Target, an ASCH domain-containing protein from Lewinellaceae: MSKAASILPIPVKRESFDAILAGTKKEEYRAFSPFWISRLATVNDQGEIESLREYDIVRFRHGSSSNSRIMDVEFKKIVIEEYTDEPEDSEERYGFAIILGEVLQTENV

Starting antibody Fv: VH: EVQLVESGGGLVQPGRSLKLSCLASGSTFSDSQMKWIRQAPGKGLEWVASIQEDADGKYYADTVKGRFTISRDNARNTLYLQMTSLRSEDTALYYCAALFEDEDGEWKEFWGPGTVVTVSS VL: EIVLTQSPTTMAASPGEKVTLNCLASSSVFYVTWYQQKSGASPKLWIYGASKLASGVPNRFSGSGSGTSYSLAISSMEAEDVATYYCLHTDMSQRETFGAGTKLELK

The predicted pose of the binder on its target:
């Protein structure tokens, strides 16, 4: 029995969608925010990040919901990046990078 | 433009139940994180519960955990709050809110006008 | 867990004055979110992220702070800025805490 593929849905700008589709952009970034922490990491009872989540597919969407372009891309991994140019207590000190593989399928492209 | 309309509020006795609804229009409901926030008369805002887009993540304030259940029906663009074991301190105007990141990376948040719940003997 | 203390509780300002509203967290947080609520209306998202203004918020507003101390500033008070302002923190476990609010009035 195979389990259903886990999908990480991500809205993107036209430029980012096109670059990922063309294979020239291999990483997508998101802020180190509670919203993304809940979707990209697991958190222990002390409020600390324990691990980074794993997915099978990153599903990119561009455009309005009725006519969105959709692209499923192989998920490779999530990493937390530290930006040492930012102050240590700044929310901009950290960010998520989502590492991408091959484009798997498209819809309305 | 997103529009949210809450309903289901009313006057109830302590210990009773109510189910609130929030109907969304003008947006992709299934892409939004949804929340219930309440405001007692003359008081500040209090977060009640949140639910992720796919309904797998549900989060509750300690004051309501075990008594309230948040849920959503993405096919009907409707958010729910099932309230049980109501107490007088649950008396408030209950808002629903929708939060999503648009394709430009900007966060959008829309609130309804709220529905009044009064818990009184 | 996190308590947000807003000060002052009530503030009055004349048109053109600079206004600063404070939000103190009981322990260090990455940022707070700000909401504006006018009398009789639903709250609106006002400032989010590090210091980003929500859509439609006038440029006279700004947000700043780090660690435990955060503020919302208005460079020049206008009558339409009369409202109650709330700060909000969302922790990594998705629990949300509002401050008690600062009521800003026109002097």
């Amino acid at each position: 029995m195979s389990k259903a593929a886990s999908i990480l849905p991500i809205p993107v700008k036209r430029e980012s969608f096109d670059a990922i589709l063309a294979g020239t952009k291999k990483e997508e970034y998101r802020a180190f925010s509670p919203f993304w922490i809940s979707r990209l990491a697991t958190v222990n009872d002390q409020g600390e990040i324990e691990s980074l989540r794993e997915y099978d597919i990153v599903r990119f969407r561009h455009g309005s919901s009725s006519n969105s372009r959709i692209m499923d891309v192989e998920f490779k991994k999530i990493v937390i990046e530290e930006y040492t140019d930012e102050p240590e207590d700044s929310e901009e000190r950290y960010g998520f990078a989502i590492i991408l593989g091959e484009v798997l399928q498209t819809e309305n492209v | 433009e997103v529009q949210l309309v809450e309903s289901g509020g009313g006057l109830v006795q302590p210990g009773r139940s109510l189910k609130l609804s929030c109907l969304a229009s003008g947006s992709t409901f299934s892409d939004s994180q949804m929340k219930w926030i309440r405001q007692a008369p003359g008081k500040g805002l209090e977060w009640v519960a949140s639910i992720q887009e796919d309904a797998d993540g549900k989060y509750y304030a300690d004051t309501v955990k075990g008594r309230f259940t948040i849920s959503r029906d993405n096919a009907r663009n409707t958010l729910y709050l099932q309230m049980t074991s109501l107490r007088s301190e649950d008396t408030a105007l209950y808002y629903c809110a929708a939060l999503f990141e648009d394709e430009d990376g900007e966060w959008k948040e829309f609130w309804g006008p709220g529905t009044v719940v009064t818990v009184s003997s | 867990e996190i308590v947000l203390t807003q000060s002052p509780t009530t503030m009055a300002a004349s048109p053109g004055e600079k206004v600063t509203l404070n939000c103190l967290a009981s322990s260090s947080v990455f940022y707070v979110t700000w909401y504006q609520q006018k009398s009789g209306a639903s709250p609106k998202l006002w400032i989010y992220g590090a210091s980003k203004l929500a859509s439609g918020v006038p440029n006279r507003f700004s947000g700043s702070g780090s660690g435990t101390s955060y503020s919302l500033a208005i460079s020049s008070m206008e009558a339409e800025d009369v409202a109650t302002y709330y700060c909000l923190h969302t922790d990594m476990s998705q629990r949300e805490t509002f401050g008690a609010g600062t009521k800003l009035e026109l002097k």

The site centres on the target's Pro34 to Arg39 helix, with exposed hydrophobic side chains such as Phe35, flanked by charged residues including Arg30, Arg61 and Glu91. Antibody residues are marked HC (heavy chain) or LC (light chain) and numbered sequentially along each chain; unmarked residues are the target's. All structures and binding outcomes here are computed predictions, not experimental measurements. Each round mutates the parent sequence, meaning the best design so far.

What follows from mutating HC glutamate 53 to lysine, HC tyrosine 59 to glutamate and LC phenylalanine 30 to leucine? The variant ranks far worse and is dropped. No reliable pose emerges. In the parent, HC Glu53 forms a salt bridge with Arg39, HC Tyr59 grazes Ser38, and LC Phe30 lies against Phe32 and Glu91. Lysine facing Arg39 could be repelled, but no mutation is tested alone.

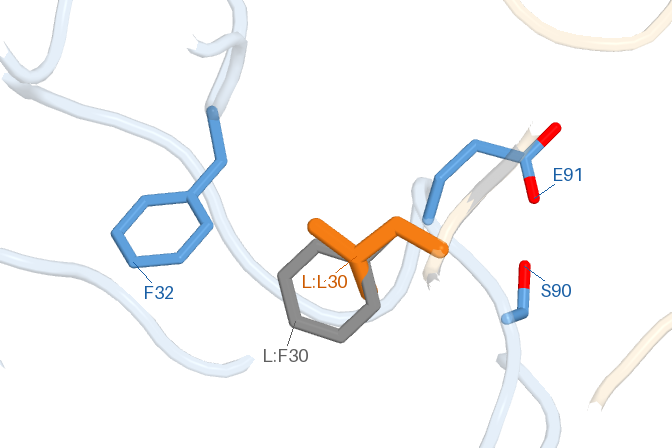
LC Phe30 to leucine, overlaid on the parent's pose near Phe32 and Glu91, with the old side chain gray, the new orange and target residues blue. Throughout, dashed lines are the polar contacts of just the one model drawn; the text counts only contacts that most of the models share.

How does LC threonine 90 to glutamate fare? It is predicted to impair binding severely and is discarded. This CDR-L3 threonine rests on Pro34, and the mutant cannot be placed with confidence. A longer, charged side chain probably fits poorly against the nonpolar proline ring.

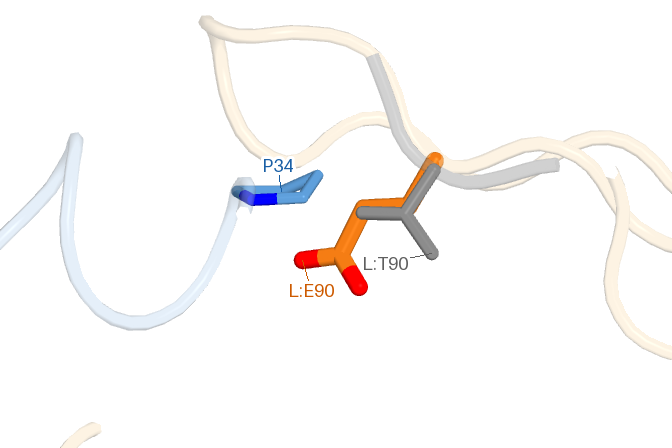
LC Thr90 to glutamate, beside Pro34.

What about HC glycine 105 to glutamate, in CDR-H3? It outperforms the parent in silico and is carried forward. Glycine makes no steady contact, whereas glutamate lies along Arg30 and forms a salt bridge with it, apparently outweighing the like charge of nearby Glu28. HC Glu103 also gains packing against Val12.

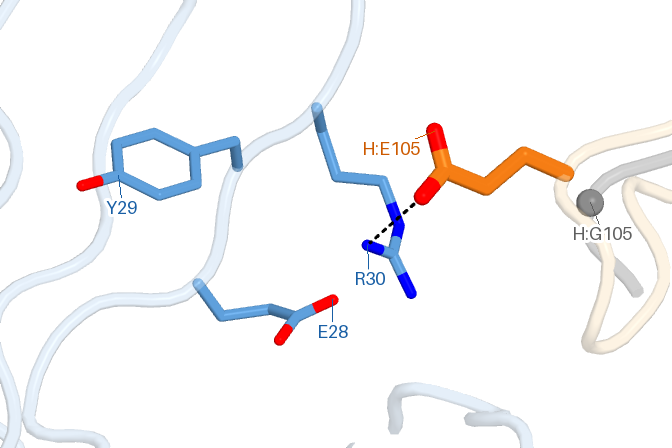
HC Gly105 to glutamate, with Glu28, Tyr29 and Arg30.

Does LC phenylalanine 30 to methionine make a difference? The two rank about equally, so the parent stays. The CDR-L1 ring, now lying against Asp89, gives way to a flexible chain touching Phe32 and Glu91, while LC Met92 picks up Ile49. One set of packing contacts seems to substitute for another.

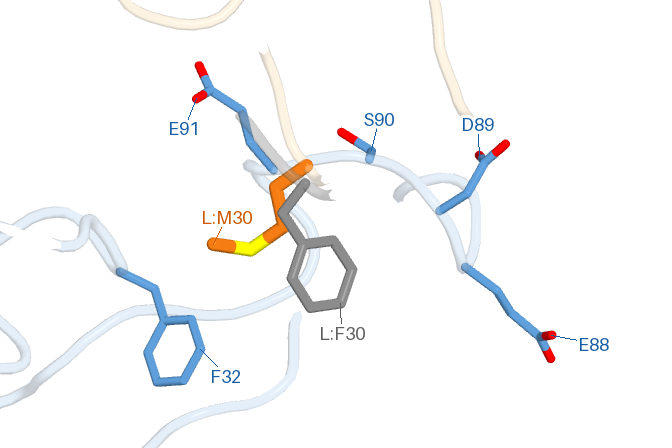
LC Phe30 to methionine, near Phe32, Asp89 and Glu91.

What happens with HC glutamate 103 to serine? Predicted binding is essentially unchanged, and the mutation is not kept. Serine preserves the hydrogen bonds to the backbones of Lys13 and Gly63, but packs against His62 and Gly63 in place of Pro11, Val12 and Lys13. This CDR-H3 position appears not to need its charge.

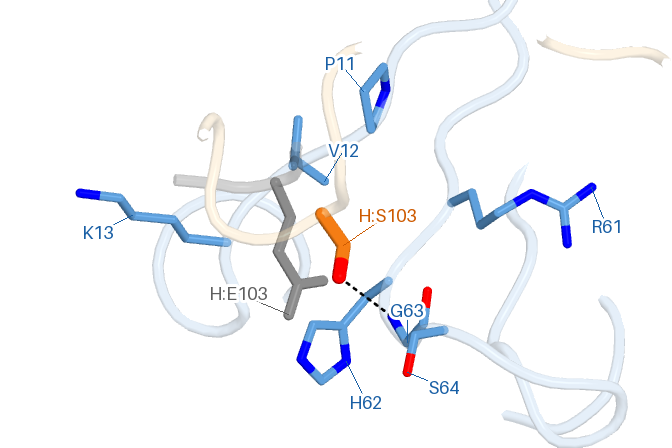
HC Glu103 to serine, among Pro11, Val12, Lys13, His62 and Gly63.

How do LC phenylalanine 30 to tyrosine, LC glycine 49 to asparagine and LC aspartate 91 to histidine fare together? They score level with the parent, which remains. LC Tyr30 hydrogen-bonds to the Asp89 backbone, while the other two make little or no contact. The heavy chain gains packing on Phe35 and Arg39 but loses hydrogen bonds to Ser38 and Lys13, so the changes may cancel.

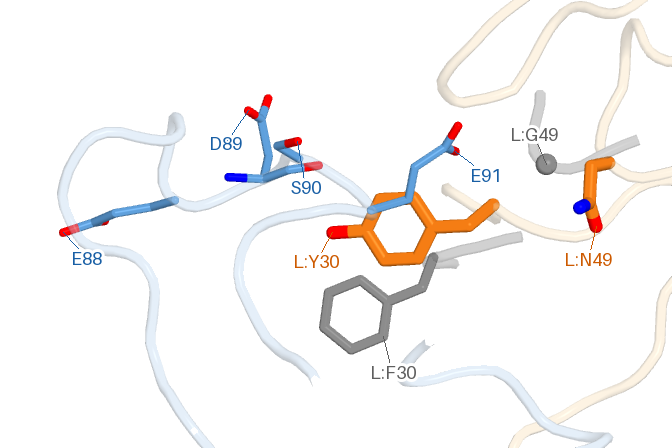
LC Phe30 to tyrosine and LC Gly49 to asparagine, near Asp89 and Glu91.

And HC glutamate 105 to tyrosine? This variant is expected to be a much weaker binder and is set aside. The pose shifts as tyrosine settles against Pro9 and Pro11, and both HC Glu105 and HC Glu101 lose their salt bridges to Arg30. With the glycine comparison, this suggests that an acid here helps anchor CDR-H3.

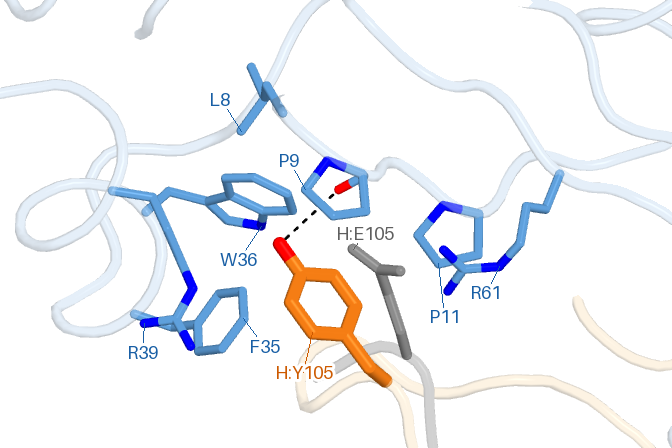
HC Glu105 to tyrosine, with the parent overlaid on the variant's pose near Pro9, Pro11 and Phe35.

What does HC glutamate 103 to alanine do? It scores above the parent and replaces it. Alanine keeps the packing on Pro11 and Val12 but gives up the hydrogen bonds to Lys13 and Gly63. Elsewhere, LC Phe30 meets Pro34 and Ile37, and LC Lys52 forms a salt bridge with Glu91. Since serine brings no gain, small size alone is no explanation; a nonpolar methyl may suit this patch and let the antibody settle differently.

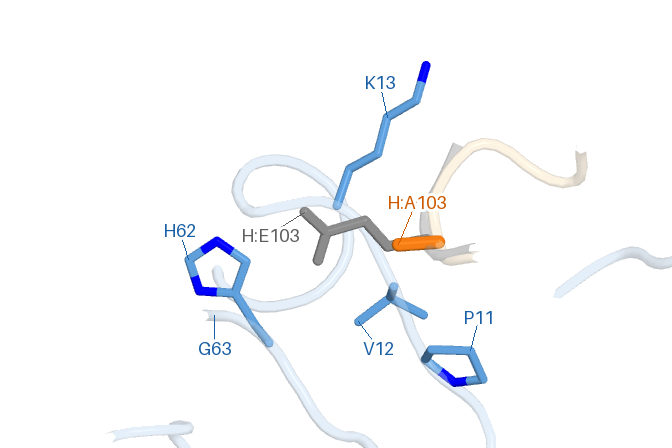
HC Glu103 to alanine, with Pro11, Val12, Lys13 and Gly63.

Where does LC lysine 52 to glutamate lead? It underperforms badly in silico and is rejected. The model finds no dependable pose. Reversing this CDR-L2 charge removes the salt bridge to Glu91 and would set two acids face to face, a likely cause.

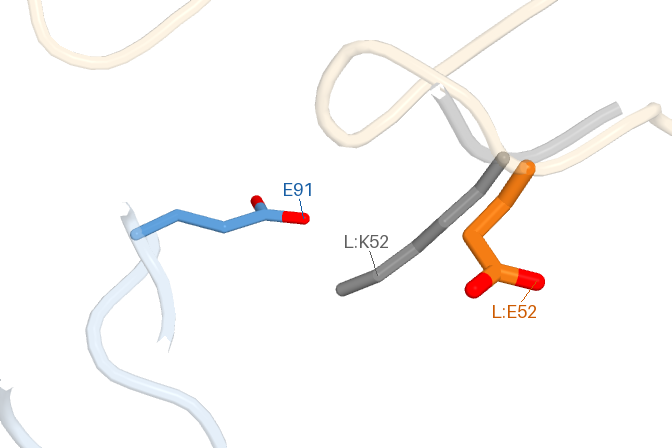
LC Lys52 to glutamate, opposite Glu91.

How does HC glutamate 101 to isoleucine compare? It ranks worse, leaving the parent in place. Glutamate packs against Phe35 and Trp36 and hydrogen-bonds to the latter; isoleucine retains only Phe35. HC Glu105 switches to Trp36 and loses its Arg30 salt bridge, and HC Trp107 leaves Phe35. Even beside aromatic rings, a polar group seems useful for organizing the loop.

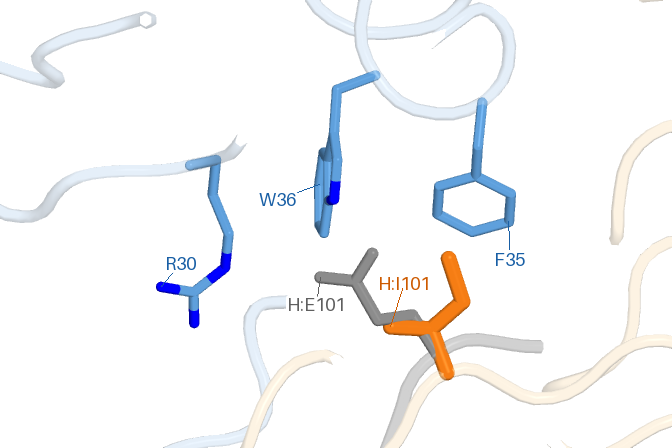
HC Glu101 to isoleucine, near Arg30, Phe35 and Trp36.

What comes of HC leucine 99 to arginine, HC aspartate 102 to asparagine and LC glutamine 94 to glutamate? The set scores far below the parent and is abandoned. No trustworthy pose is found. In the parent, HC Leu99 touches Phe35, HC Asp102 skims Pro11, and LC Gln94 hydrogen-bonds to the Pro34 backbone. Arginine would put charge against a hydrophobic ring, and glutamate cannot donate that hydrogen bond, though either explanation is only an inference.

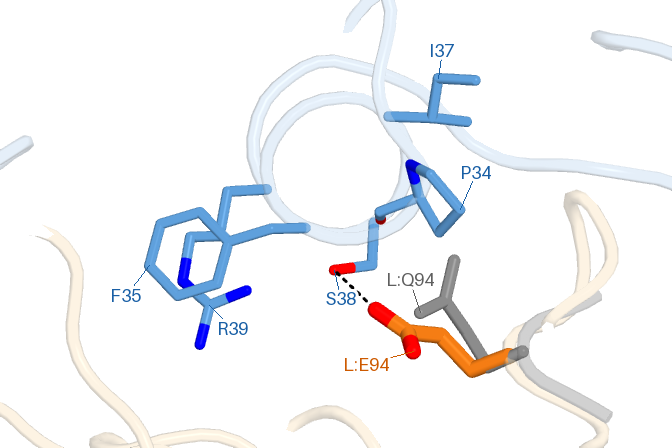
LC Gln94 to glutamate, beside Pro34, Phe35 and Ser38.

What of LC phenylalanine 30 to glutamate, LC threonine 90 to valine and LC serine 93 to glutamate? Together they are predicted to impair binding greatly, and none is kept. The pose becomes uncertain. The parent's LC Phe30 covers Pro34 and Ile37, LC Thr90 also meets Pro34, and LC Ser93 brushes Val43, Asn44 and Gly47. Adding acids beside this largely nonpolar surface may be costly, but the individual effects are unresolved.

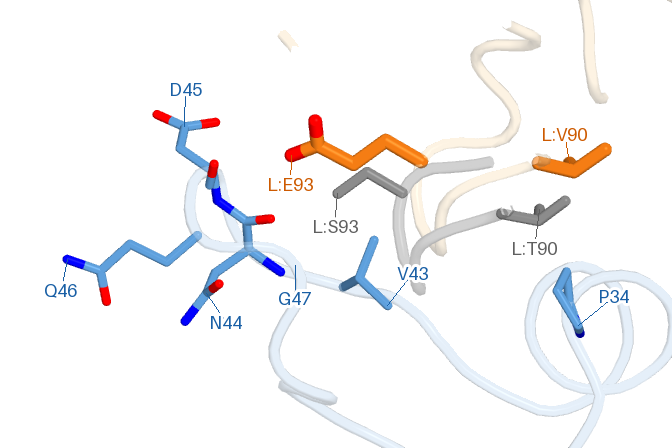
LC Ser93 to glutamate and LC Thr90 to valine, near Pro34, Val43, Asn44 and Gly47.

What is the effect of HC aspartate 31 to glutamate, HC glutamate 53 to phenylalanine and LC valine 32 to leucine? The result is expected to be a stronger binder and becomes the parent sequence. HC Asp31 has no steady contact by now, whereas the longer glutamate reaches Pro9 and forms a salt bridge with Arg61. HC Phe53 trades the Arg39 salt bridge for packing against Pro9, Arg39 and Tyr55, while its CDR-H2 neighbours HC Asp54 and HC Asp56 engage Arg53. LC Leu32, like valine, makes no lasting contact. The credit belongs to the set.

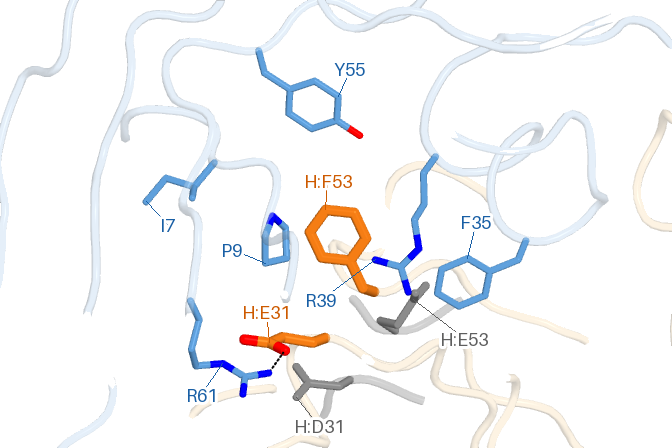
HC Glu53 to phenylalanine and HC Asp31 to glutamate, with Pro9, Arg39, Tyr55 and Arg61.

How do HC aspartate 56 to glutamate, HC aspartate 102 to serine and LC arginine 95 to isoleucine perform? They rank alongside the parent, which is retained. HC Glu56 still touches Arg53 but loses the salt bridge and hydrogen bond, HC Ser102 remains peripheral, and LC Ile95 loses arginine's hydrogen bond to the Asp45 backbone. The contacts do not explain why these losses cost so little.

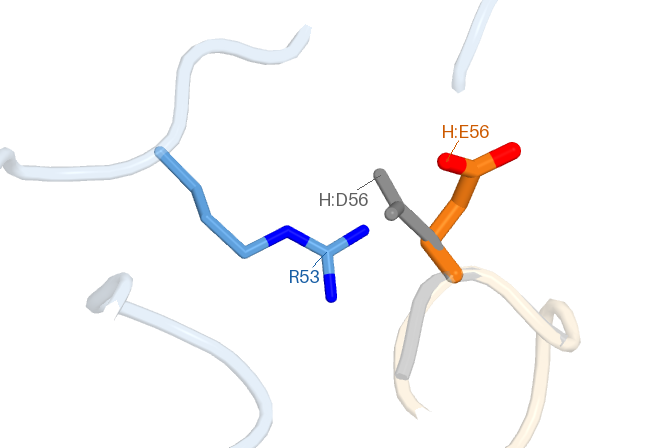
HC Asp56 to glutamate, next to Arg53.

Does HC phenylalanine 53 to isoleucine matter? The predicted difference is negligible, so phenylalanine stays. Isoleucine packs against the same Pro9, Arg39 and Tyr55. HC Gln52 gains hydrogen bonds to Phe35's backbone and Arg39, while HC Asp56 loses its Arg53 salt bridge. Hydrophobic bulk appears sufficient here, without an aromatic ring.

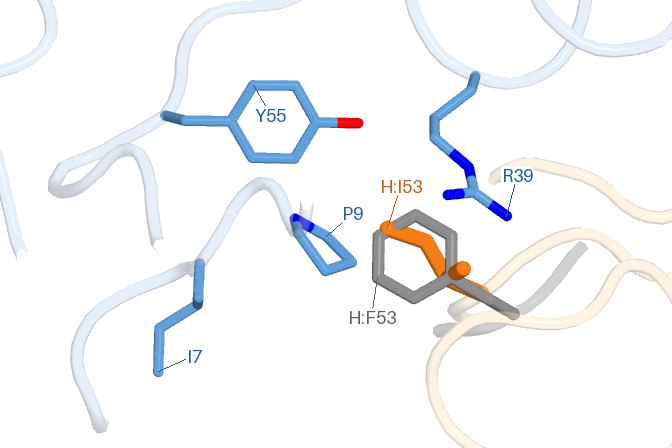
HC Phe53 to isoleucine, among Pro9, Arg39 and Tyr55.

What results from HC leucine 99 to phenylalanine, HC aspartate 102 to asparagine and LC glycine 49 to leucine? The combination scores below the parent and is not adopted. HC Phe99 still meets Phe35, and the other two make little or no contact. However, HC Glu105 loses Arg30 and HC Asp104 loses packing on Lys13. Added bulk may displace CDR-H3, though no single mutation can be blamed.

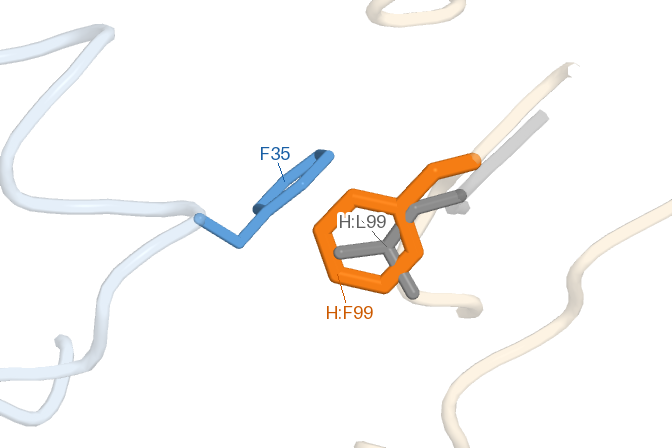
HC Leu99 to phenylalanine, against Phe35.

The best design carries HC Glu31, HC Phe53, HC Ala103, HC Glu105 and LC Leu32. It ranks far better than the start, with a confidently modelled interface.

Final sequence: VH: EVQLVESGGGLVQPGRSLKLSCLASGSTFSESQMKWIRQAPGKGLEWVASIQFDADGKYYADTVKGRFTISRDNARNTLYLQMTSLRSEDTALYYCAALFEDADEEWKEFWGPGTVVTVSS VL: EIVLTQSPTTMAASPGEKVTLNCLASSSVFYLTWYQQKSGASPKLWIYGASKLASGVPNRFSGSGSGTSYSLAISSMEAEDVATYYCLHTDMSQRETFGAGTKLELK

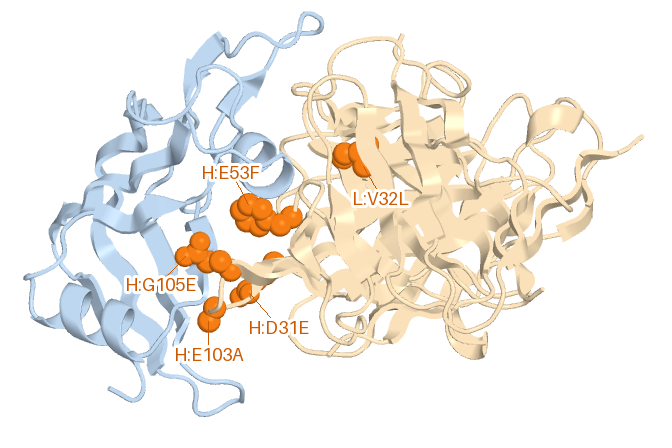
The whole final complex, with the target pale blue, the antibody pale orange and side chains that differ from the start as orange spheres.

The predictions favor a closely packed centre on this target. HC Leu99, HC Glu101 and HC Trp107 surround Phe35, while LC Phe30, LC Thr90 and LC Met92 cover Pro34 and Ile37. Position HC 101 does better with a hydrogen-bonding partner for Trp36, HC 103 with alanine against Pro11 and Val12, and HC 53 accepts either phenylalanine or isoleucine against Pro9, Arg39 and Tyr55.

Around that centre, they favor complementary charges, most clearly glutamate at HC 105 for Arg30 and lysine at LC 52 for Glu91. Acids at HC 31, HC 54 and HC 104 add modelled salt bridges to Arg61, Arg53 and Lys13. They argue against placing an acid on Pro34 or opposite Glu91, and against mutations that pull CDR-H3 away from Arg30.